# A nanobody against a polymerase beta nucleotidyltransferase domain-containing protein

A loop phenylalanine, flanked by isoleucine and tyrosine, stands out in the site studied here, on a polymerase beta nucleotidyltransferase domain-containing protein from Candidatus Liptonbacteria. The rest of the site mixes acidic residues with hydrophobic side chains from helices and strands.

Target sequence: MKLENYQADKLKKEVLRIISKHLDLRDCKVFFFGSRINGKAEEGSDIDIGLEGDKSVSLATLAKINEEFEELPIFYKIQAVDFFGADDRFKIVAKEKVEFLN

Starting nanobody (VHH): QVQLVESGGGVVQAGGSLRLSCAASGSISNAIELAWYRQAPGNVRRLVAAIRGEFDIANYEDSVRGRFTISRDNAENTVSLQMNSLKPEDTAIYYCNVKFRGRNRRSSYDSWGQGTQVTVSS

Predicted complex (target, then binder):
């Protein structure tokens, strides 16, 4: 993944640390997706994080995770979304290229 | 600034369906988040469903999962909420929300509709 002002390995560690406070990483895959992975990123593009396990992540849990991402010292907006039960049409397109963190 | 107008609310029997629509005065194709919130009497406004990111991945409150579907139509600049198998506890004012990226990479701004009432009778 391409970043302008932050080391990608450091970001992966921080993302997993934050998510592990709220979810069991043994039960949930965490991956980068979107324009920064598929080579279509413009400077300033968001960092998109997918979560996919065998059950849904509540909106309250997603909100807490995203609030903690806002505290990271990085210039880009970081968002997590839950892929569980997502419409296959959108999920297949989004997952054409991913970079797993775990 | 984009203006939002909700429609499609009303009174429906339990088990019935309604489709809410949110018409935007401008393009929503670059929105970073599209959402429906609801506020029941005496309660705070709560997120019900949201689409985040560029791939329309939707996330839902557990109480509506499997019954409600959020979608968007960029050509018509609309956000919709299909509500099936409605229950009395779904009674609320429903609000459309669209979040756009601000000039700063991390800043954003919201537009809100005025709300549409949904009443589900048993």
């Amino acid at each position: 993944m391409k970043l302008e002002n932050y080391q990608a390995d450091k970001l992966k560690k921080e993302v997993l640390r934050i998510i592990s406070k709220h979810l069991d990483l043994r039960d949930c895959k965490v991956f980068f997706f979107g324009s920064r992975i598929n080579g279509k990123a413009e400077e300033g593009s968001d960092i998109d994080i997918g979560l996919e396990g065998d059950k849904s992540v509540s909106l309250a849990t997603l909100a807490k995770i995203n609030e903690e991402f806002e505290e990271l010292p990085i210039f880009y907006k970081i968002q997590a979304v839950d892929f569980f039960g997502a419409d296959d049409r959108f999920k297949i397109v989004a997952k054409e290229k991913v970079e797993f963190l775990n | 600034q984009v203006q939002l107008v909700e429609s499609g609310g009303g009174v429906v029997q339990a088990g019935g369906s309604l489709r809410l629509s949110c018409a935007a005065s401008g393009s929503i194709s670059n929105a970073i988040e599209l959402a429906w919130y609801r506020q029941a009497p005496g309660n705070v406004r709560r997120l019900v469903a949201a689409i985040r990111g560029e791939f329309d991945i939707a996330n839902y409150e557990d109480s509506v999962r499997g019954r409600f579907t959020i979608s968007r139509d960029n050509a018509e600049n609309t956000v919709s909420l299909q509500m099936n198998s409605l229950k009395p506890e779904d009674t609320a004012i429903y609000y459309c929300n669209v979040k756009f990226r601000g000039r700063n990479r991390r800043s954003s701004y919201d537009s809100w509709g005025q709300g549409t009432q949904v009443t589900v009778s048993s």

All structures and binding effects described here were computed, and only experiments could confirm them. Residues are numbered sequentially along each chain, without an antibody numbering scheme. Each mutant of the binder was made from the best design so far and compared with it.

## CDR2 and the surface around target Phe33 and Val81

The mutation p.Phe55Trp enlarged a ring in the binder's second complementarity-determining region (CDR2) that lay against target Phe33, Gly34, Val93 and Ala94. Computed binding went down sharply. No reliable complex was predicted, possibly because the indole was too large for the space.

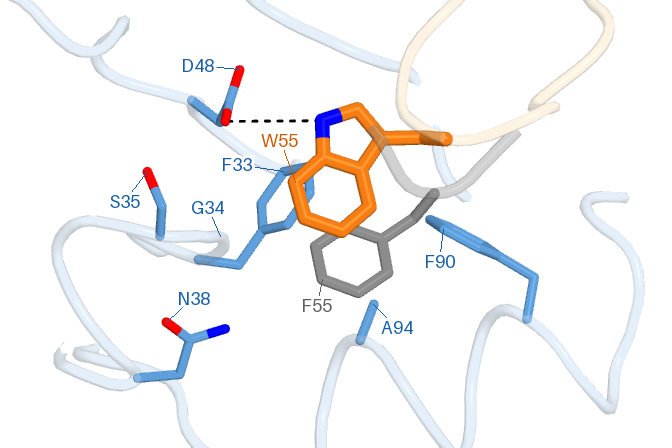
The p.Phe55Trp site, with the old side chain gray, the new one orange and target residues, including Phe33, Gly34 and Ala94, blue. Only one of the repeated predictions is pictured each time, with dashes for its possible hydrogen bonds; the description keeps to bonds found in a majority of the models.

The next mutant combined p.Arg52Asn, p.Phe55Thr and p.Asp56Trp. Alongside the contacts of Phe55, binder Arg52 had grazed target Leu62, Asn66, Gln79, Ala80 and Val81, while Asp56 rested on target Phe90. Computed binding fell far, and the binder could not be placed with confidence. Losing the aromatic ring at position 55 was one plausible cause, but the three effects could not be separated.

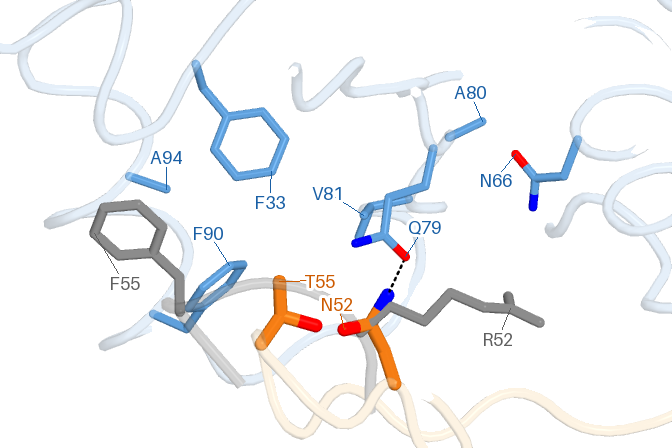
The mutations p.Phe55Thr and p.Arg52Asn, with target residues including Phe33, Asn66, Gln79 and Phe90.

On its own, p.Arg52Leu replaced that lightly touching arginine with a shorter, nonpolar side chain. The result was a large drop in computed binding, with no dependable bound structure. Arginine's reach or polarity may have mattered more than its faint contacts suggested.

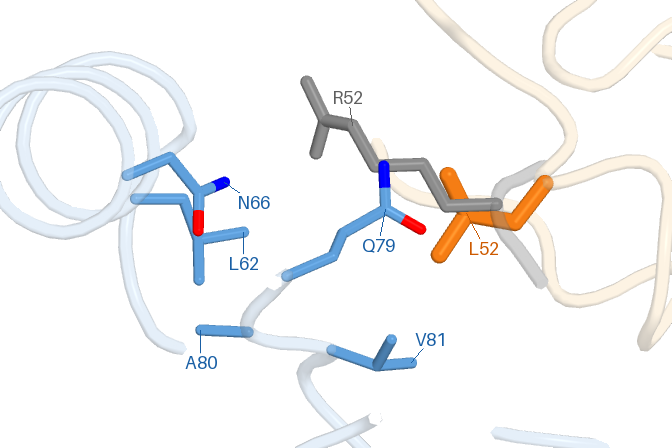
The p.Arg52Leu site beside target Leu62, Asn66, Gln79, Ala80 and Val81.

Another mutant carried p.Glu54Thr, p.Asp56Leu and p.Arg105Phe. Binder Glu54 had sat against target Ser35, near the like charge of target Asp48; Asp56 had touched target Phe90, and Arg105, in CDR3, target Gly44. Computed binding went down steeply, leaving no trustworthy complex. Any relief of repulsion was apparently outweighed by other effects of removing three charged side chains.

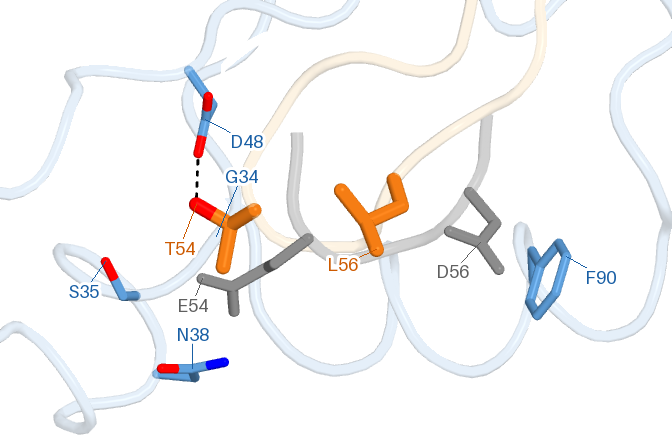
The mutations p.Glu54Thr and p.Asp56Leu, with target residues including Ser35, Asp48 and Phe90.

With p.Ala58Asp, a carboxylate replaced a small side chain that only brushed target Asp82. Computed binding dropped heavily. The model settled on no convincing arrangement, and repulsion between the two aspartates was a reasonable guess at the cause.

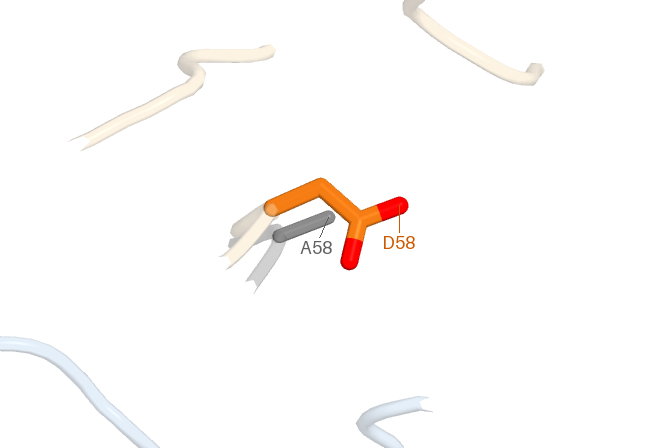
The p.Ala58Asp site, with no target residue close enough to be drawn.

## CDR1 beside target Lys77

The mutation p.Ile32Leu moved the branch point of a CDR1 side chain that leaned on target Lys77. Computed binding went up, and this mutant became the best design so far. Leu32 kept that contact and added a backbone hydrogen bond to target Gln79, while binder Arg106 gained one to target Lys77. Packing was lost between binder Ile57 and target Ala86, and between Arg106 and target Tyr76. Leucine, unbranched at its beta carbon, may have let the main chain settle into better hydrogen-bonding geometry.

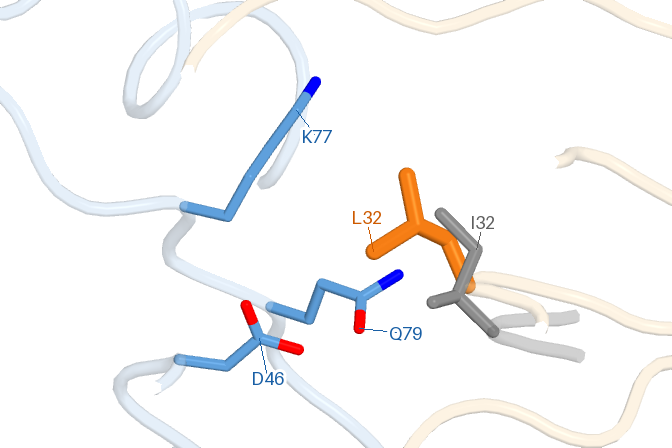
The p.Ile32Leu site with target Asp46, Lys77 and Gln79.

## CDR2 and CDR3 near target Asp46 and Asp48

On the Leu32 design, p.Phe55Leu, p.Arg101Ser and p.Arg106Ser were made together. Binder Phe55 had covered the patch around target Phe33, and Arg101 had formed a salt bridge with target Asp46. Arg106 had lain on target Ile74 and Phe75, hydrogen bonding to the backbone of target Glu70, Leu72 and Ile74 as well as to Lys77. Computed binding went far down, with no credible complex. Probably too many anchors were removed at once, though their individual shares were unknown.

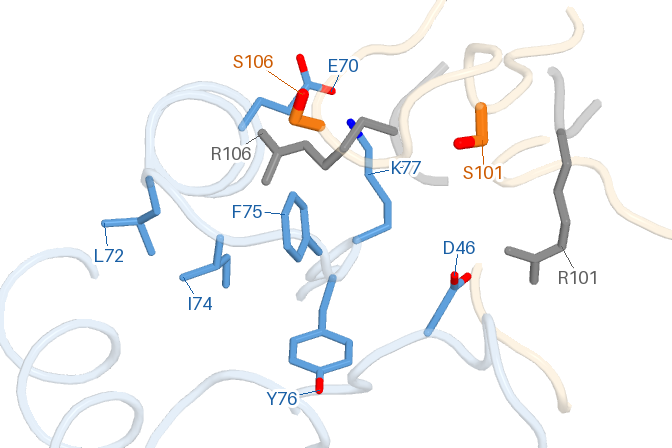
The mutations p.Arg106Ser and p.Arg101Ser, with target residues including Asp46, Glu70, Ile74 and Phe75.

The charge reversal p.Glu54Arg altered a glutamate that now hydrogen bonded to the backbone of target Ser35, still close to target Asp48. A steep fall in computed binding followed, and the binder's position became uncertain. Offering an opposite charge was evidently not enough in this setting, where the lost hydrogen bond or the longer side chain may have cost more.

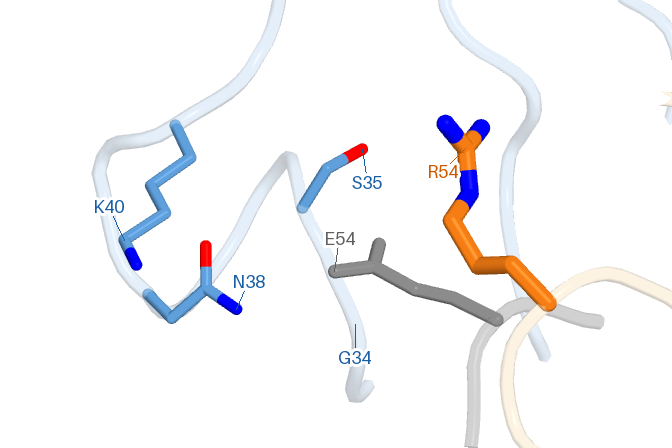
The p.Glu54Arg site with target Gly34, Ser35, Asn38 and Lys40.

Next door, p.Gly53Thr added a branched side chain where glycine had just reached target Asp48 and Gln79. Computed binding went down greatly. No reliable structure emerged, so the reason was uncertain, but the loop may have needed glycine's small size or backbone freedom.

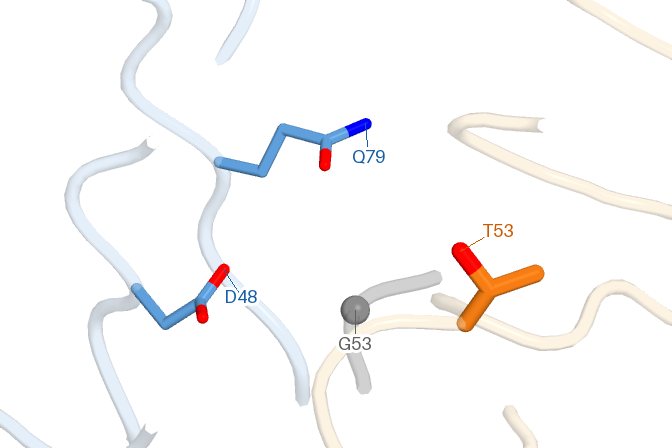
The p.Gly53Thr mutant laid onto the earlier design's pose, with target Asp48 and Gln79.

## CDR2 and the target helix around Leu62

The mutations p.Arg52Trp, p.Glu54Arg and p.Ala58Gly came together. Binder Arg52 had skimmed target Leu62, Asn66 and the strand from Gln79 to Val81, Glu54 had bonded to target Ser35, and Ala58 had grazed target Asp82. Computed binding rose, and all three joined Leu32 in the best design so far.

Trp52 lay against target Leu59, Leu62, Ala63 and Asn66, whereas Arg54 only brushed target Ser35 and Asp48, and Gly58 made no lasting contact. Binder Phe55 traded target Gly34, Val93 and Ala94 for Asp48 and Phe90, and binder Ser108 gained a hydrogen bond to target Glu70. A broad indole covering a largely nonpolar helix face was an attractive explanation, although this mutant did not isolate it. Notably, p.Glu54Arg, so damaging alone, was accommodated once its neighbours changed.

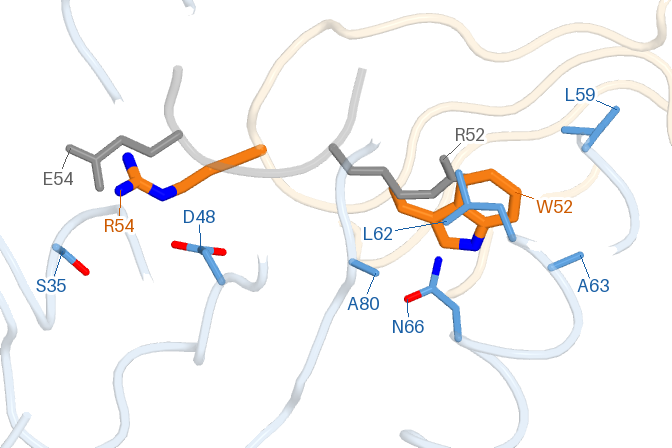
The mutations p.Arg52Trp and p.Glu54Arg, with target residues including Ser35, Asp48, Leu59, Leu62 and Asn66.

## CDR3 and the target's loops

The mutation p.Arg101His replaced the arginine paired with target Asp46 by a shorter, mostly neutral residue. Computed binding went down. His101 rested on target Lys77 instead, binder Arg105 left target Gly44, and binder Arg106 lost its hydrogen bonds to the backbone of target Leu72 and Ile74. Target Glu70 gained packing from binder Leu32 and a salt bridge from binder Lys99, but these apparently did not make up for the original ion pair and loop contacts.

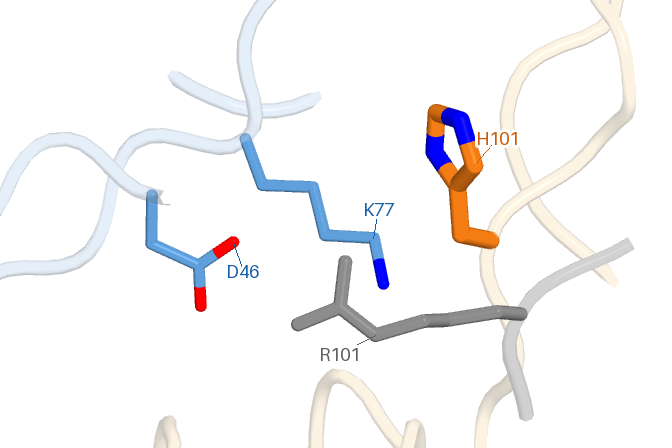
The p.Arg101His site with target Asp46 and Lys77.

In p.Asn104Asp, a negative charge was placed on a residue with no persistent target contact. Computed binding stayed about level, and the mutation was not carried forward. Asp104 likewise found no steady partner, which probably explained the tolerance. Elsewhere, binder Lys99 gained packing and a salt bridge with target Glu70, while binder Arg106 lost its bond to target Leu72.

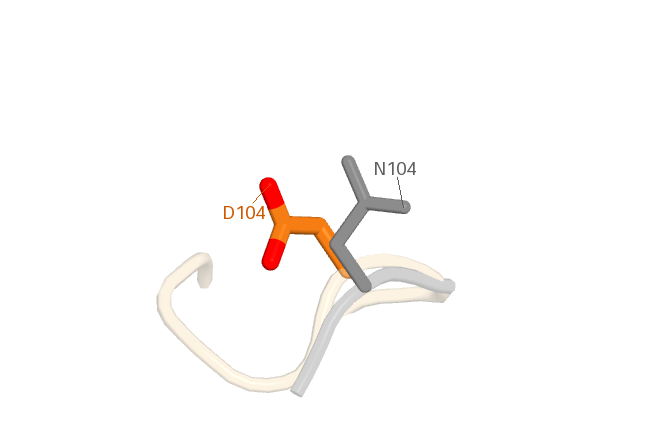
The p.Asn104Asp site, where no target residue lies near enough to be shown.

## Across the CDR2 and CDR3 faces

One mutant joined the reversion p.Trp52Arg to p.Arg105Pro and p.Ser107Gly. Binder Trp52 had covered the target helix, Arg105 had bonded to the backbone of target Glu43 and touched target Gly44 and Phe75, and Ser107 had grazed target Lys77. Computed binding declined. Arg52 resumed its faint contacts, Pro105 kept only Phe75, and Gly107 still grazed Lys77. Binder Phe55 and Ile57 both left target Phe90 for other partners. This fitted a useful role for the tryptophan, though the CDR3 mutations could also have contributed.

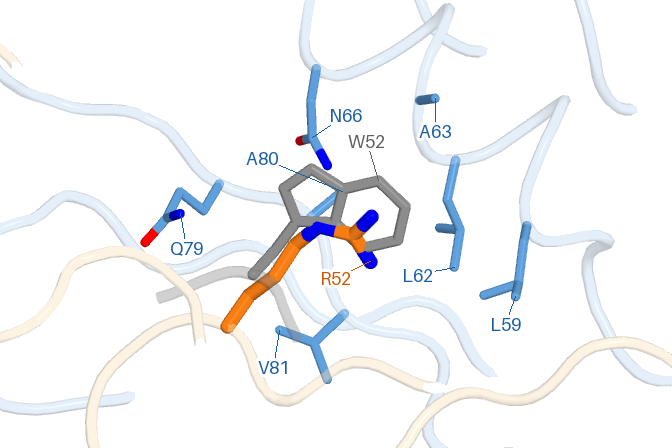
The p.Trp52Arg site, with target residues including Leu59, Leu62, Ala63 and Asn66.

The mutation p.Ser108Ala removed the hydroxyl that hydrogen bonded to target Glu70. This sent computed binding down. Ala108 scarcely reached the glutamate, binder Arg105 lost target Gly44, and binder Arg106 lost its bonds to target Leu72 and Ile74. The serine may therefore have helped hold CDR3 in position, besides supplying a bond of its own.

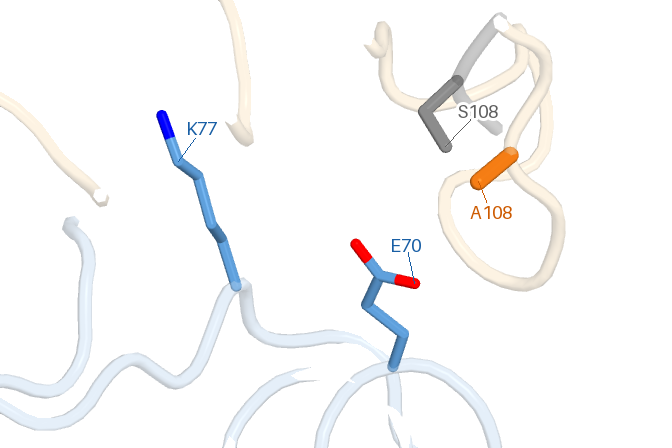
The p.Ser108Ala site with target Glu70 and Lys77.

Together, p.Trp52Leu, p.Arg105Ser and p.Arg106Trp changed the binder's contact with the target helix and both arginines that bonded to target backbone at Glu43, Leu72 and Ile74. Computed binding plunged, and no bound arrangement could be trusted. Leucine offers less surface than tryptophan, and neither serine nor tryptophan reproduces arginine's array of hydrogen-bond donors, so any of the three might have been responsible.

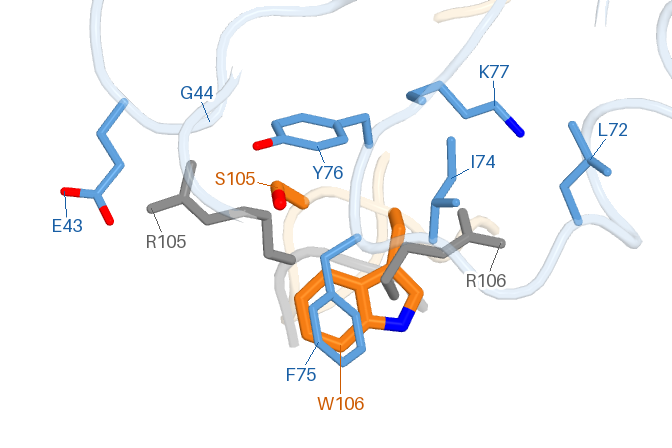
The mutations p.Arg106Trp and p.Arg105Ser, with target residues including Glu43, Leu72, Ile74 and Phe75.

With p.Arg54Tyr, an aromatic ring replaced an arginine in marginal contact with target Ser35 and Asp48. Computed binding went down. Tyr54 only brushed Asp48, while binder Trp52, Phe55 and Ile57 gained packing on target Gln79, Gly34 and Phe83, respectively. In CDR3, however, Arg105 again lost target Gly44, and Arg106 its bonds to target Leu72 and Ile74. Those losses may have outweighed the added packing, though the contacts at position 54 did not explain them.

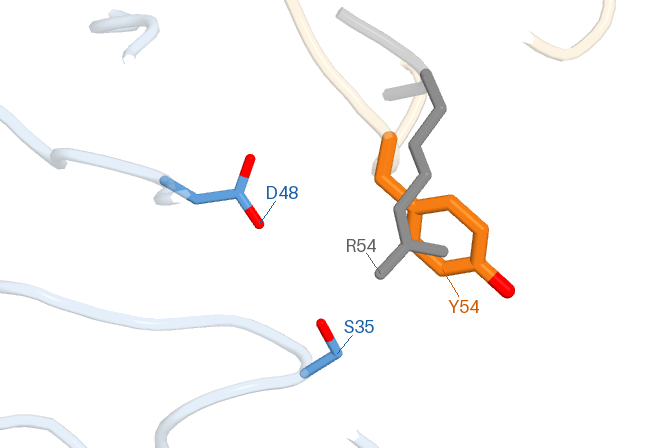
The p.Arg54Tyr site with target Ser35 and Asp48.

Another combination comprised p.Trp52Asn, p.Ser107Gly and p.Ser108Ala, at binder residues that had respectively covered the target helix, grazed target Lys77 and bonded to target Glu70. There was a large fall in computed binding, with no well-defined complex. Since p.Ser108Ala alone had cost less, the other mutations probably added to the damage, most plausibly through loss of the indole.

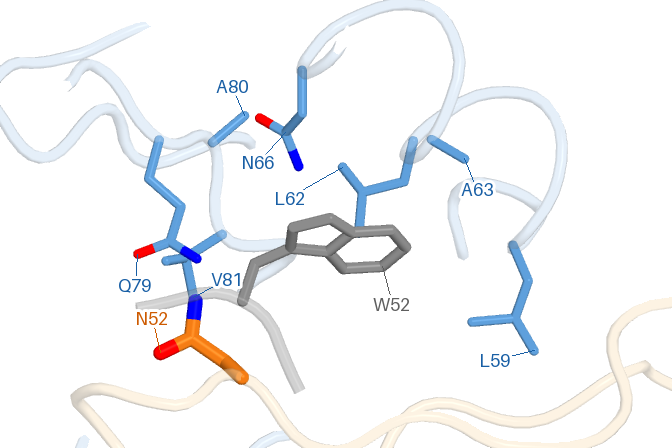
The p.Trp52Asn site, with target residues including Leu59, Leu62, Ala63 and Asn66.

The mutation p.Asn59Ile put a hydrophobic side chain where binder Asn59 rested against target Leu62. Computed binding went down sharply, and the binder could not be reliably positioned. The leucine contact did not explain this. Asparagine's amide, which had bonded to the backbone of target Asp82 in the starting design, may have suited the surroundings better than a beta-branched hydrocarbon.

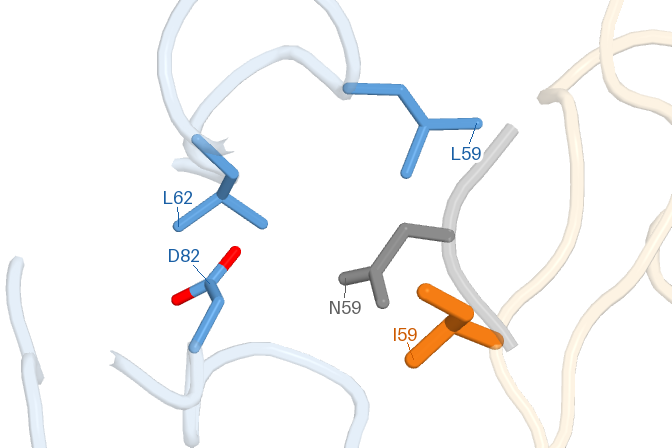
The p.Asn59Ile site with target Leu59, Leu62 and Asp82.

## The whole interface

The best design overall carried p.Ile32Leu, p.Arg52Trp, p.Glu54Arg and p.Ala58Gly. Its computed binding was far above that of the starting nanobody, and its interface was predicted with moderate confidence.

Final sequence: QVQLVESGGGVVQAGGSLRLSCAASGSISNALELAWYRQAPGNVRRLVAAIWGRFDIGNYEDSVRGRFTISRDNAENTVSLQMNSLKPEDTAIYYCNVKFRGRNRRSSYDSWGQGTQVTVSS

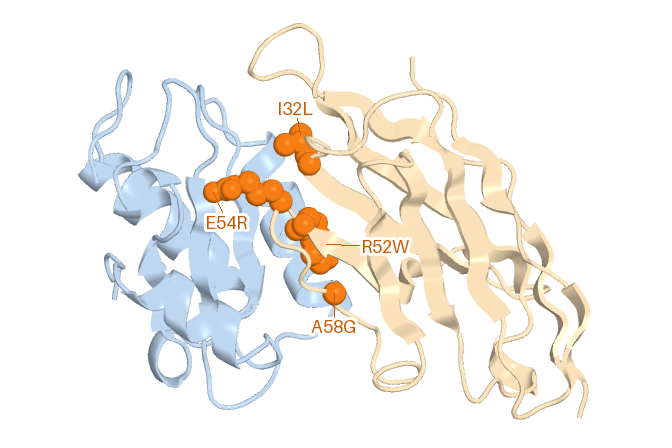
The final complex, with the target pale blue, the binder pale orange and the side chains that differ from the start as orange spheres.

The predictions favored a binder with nonpolar packing in CDR2: tryptophan at position 52 against the target's Leu59 to Asn66 helix face, and phenylalanine at 55 against target Phe33 and Phe90. Binder Leu47 and Ile57 added hydrophobic contacts but were never varied. Leucine was preferred at binder position 32, beside target Lys77 and Gln79. In CDR3 the predictions favored Arg101 for pairing with target Asp46 and Ser108 for bonding to target Glu70. Binder Arg105 and Arg106 lay on target Phe75 and bonded to target backbone, although neither was mutated alone.

The predictions disfavored leucine at binder position 52, threonine at 53, tryptophan at 55, aspartate at 58 and isoleucine at 59, as well as both combinations containing Asn52. Position 54 depended on its neighbours and could not be chosen by charge alone. Extra contacts elsewhere did not raise computed binding when Arg106 lost both of its hydrogen bonds to the backbone of target Leu72 and Ile74.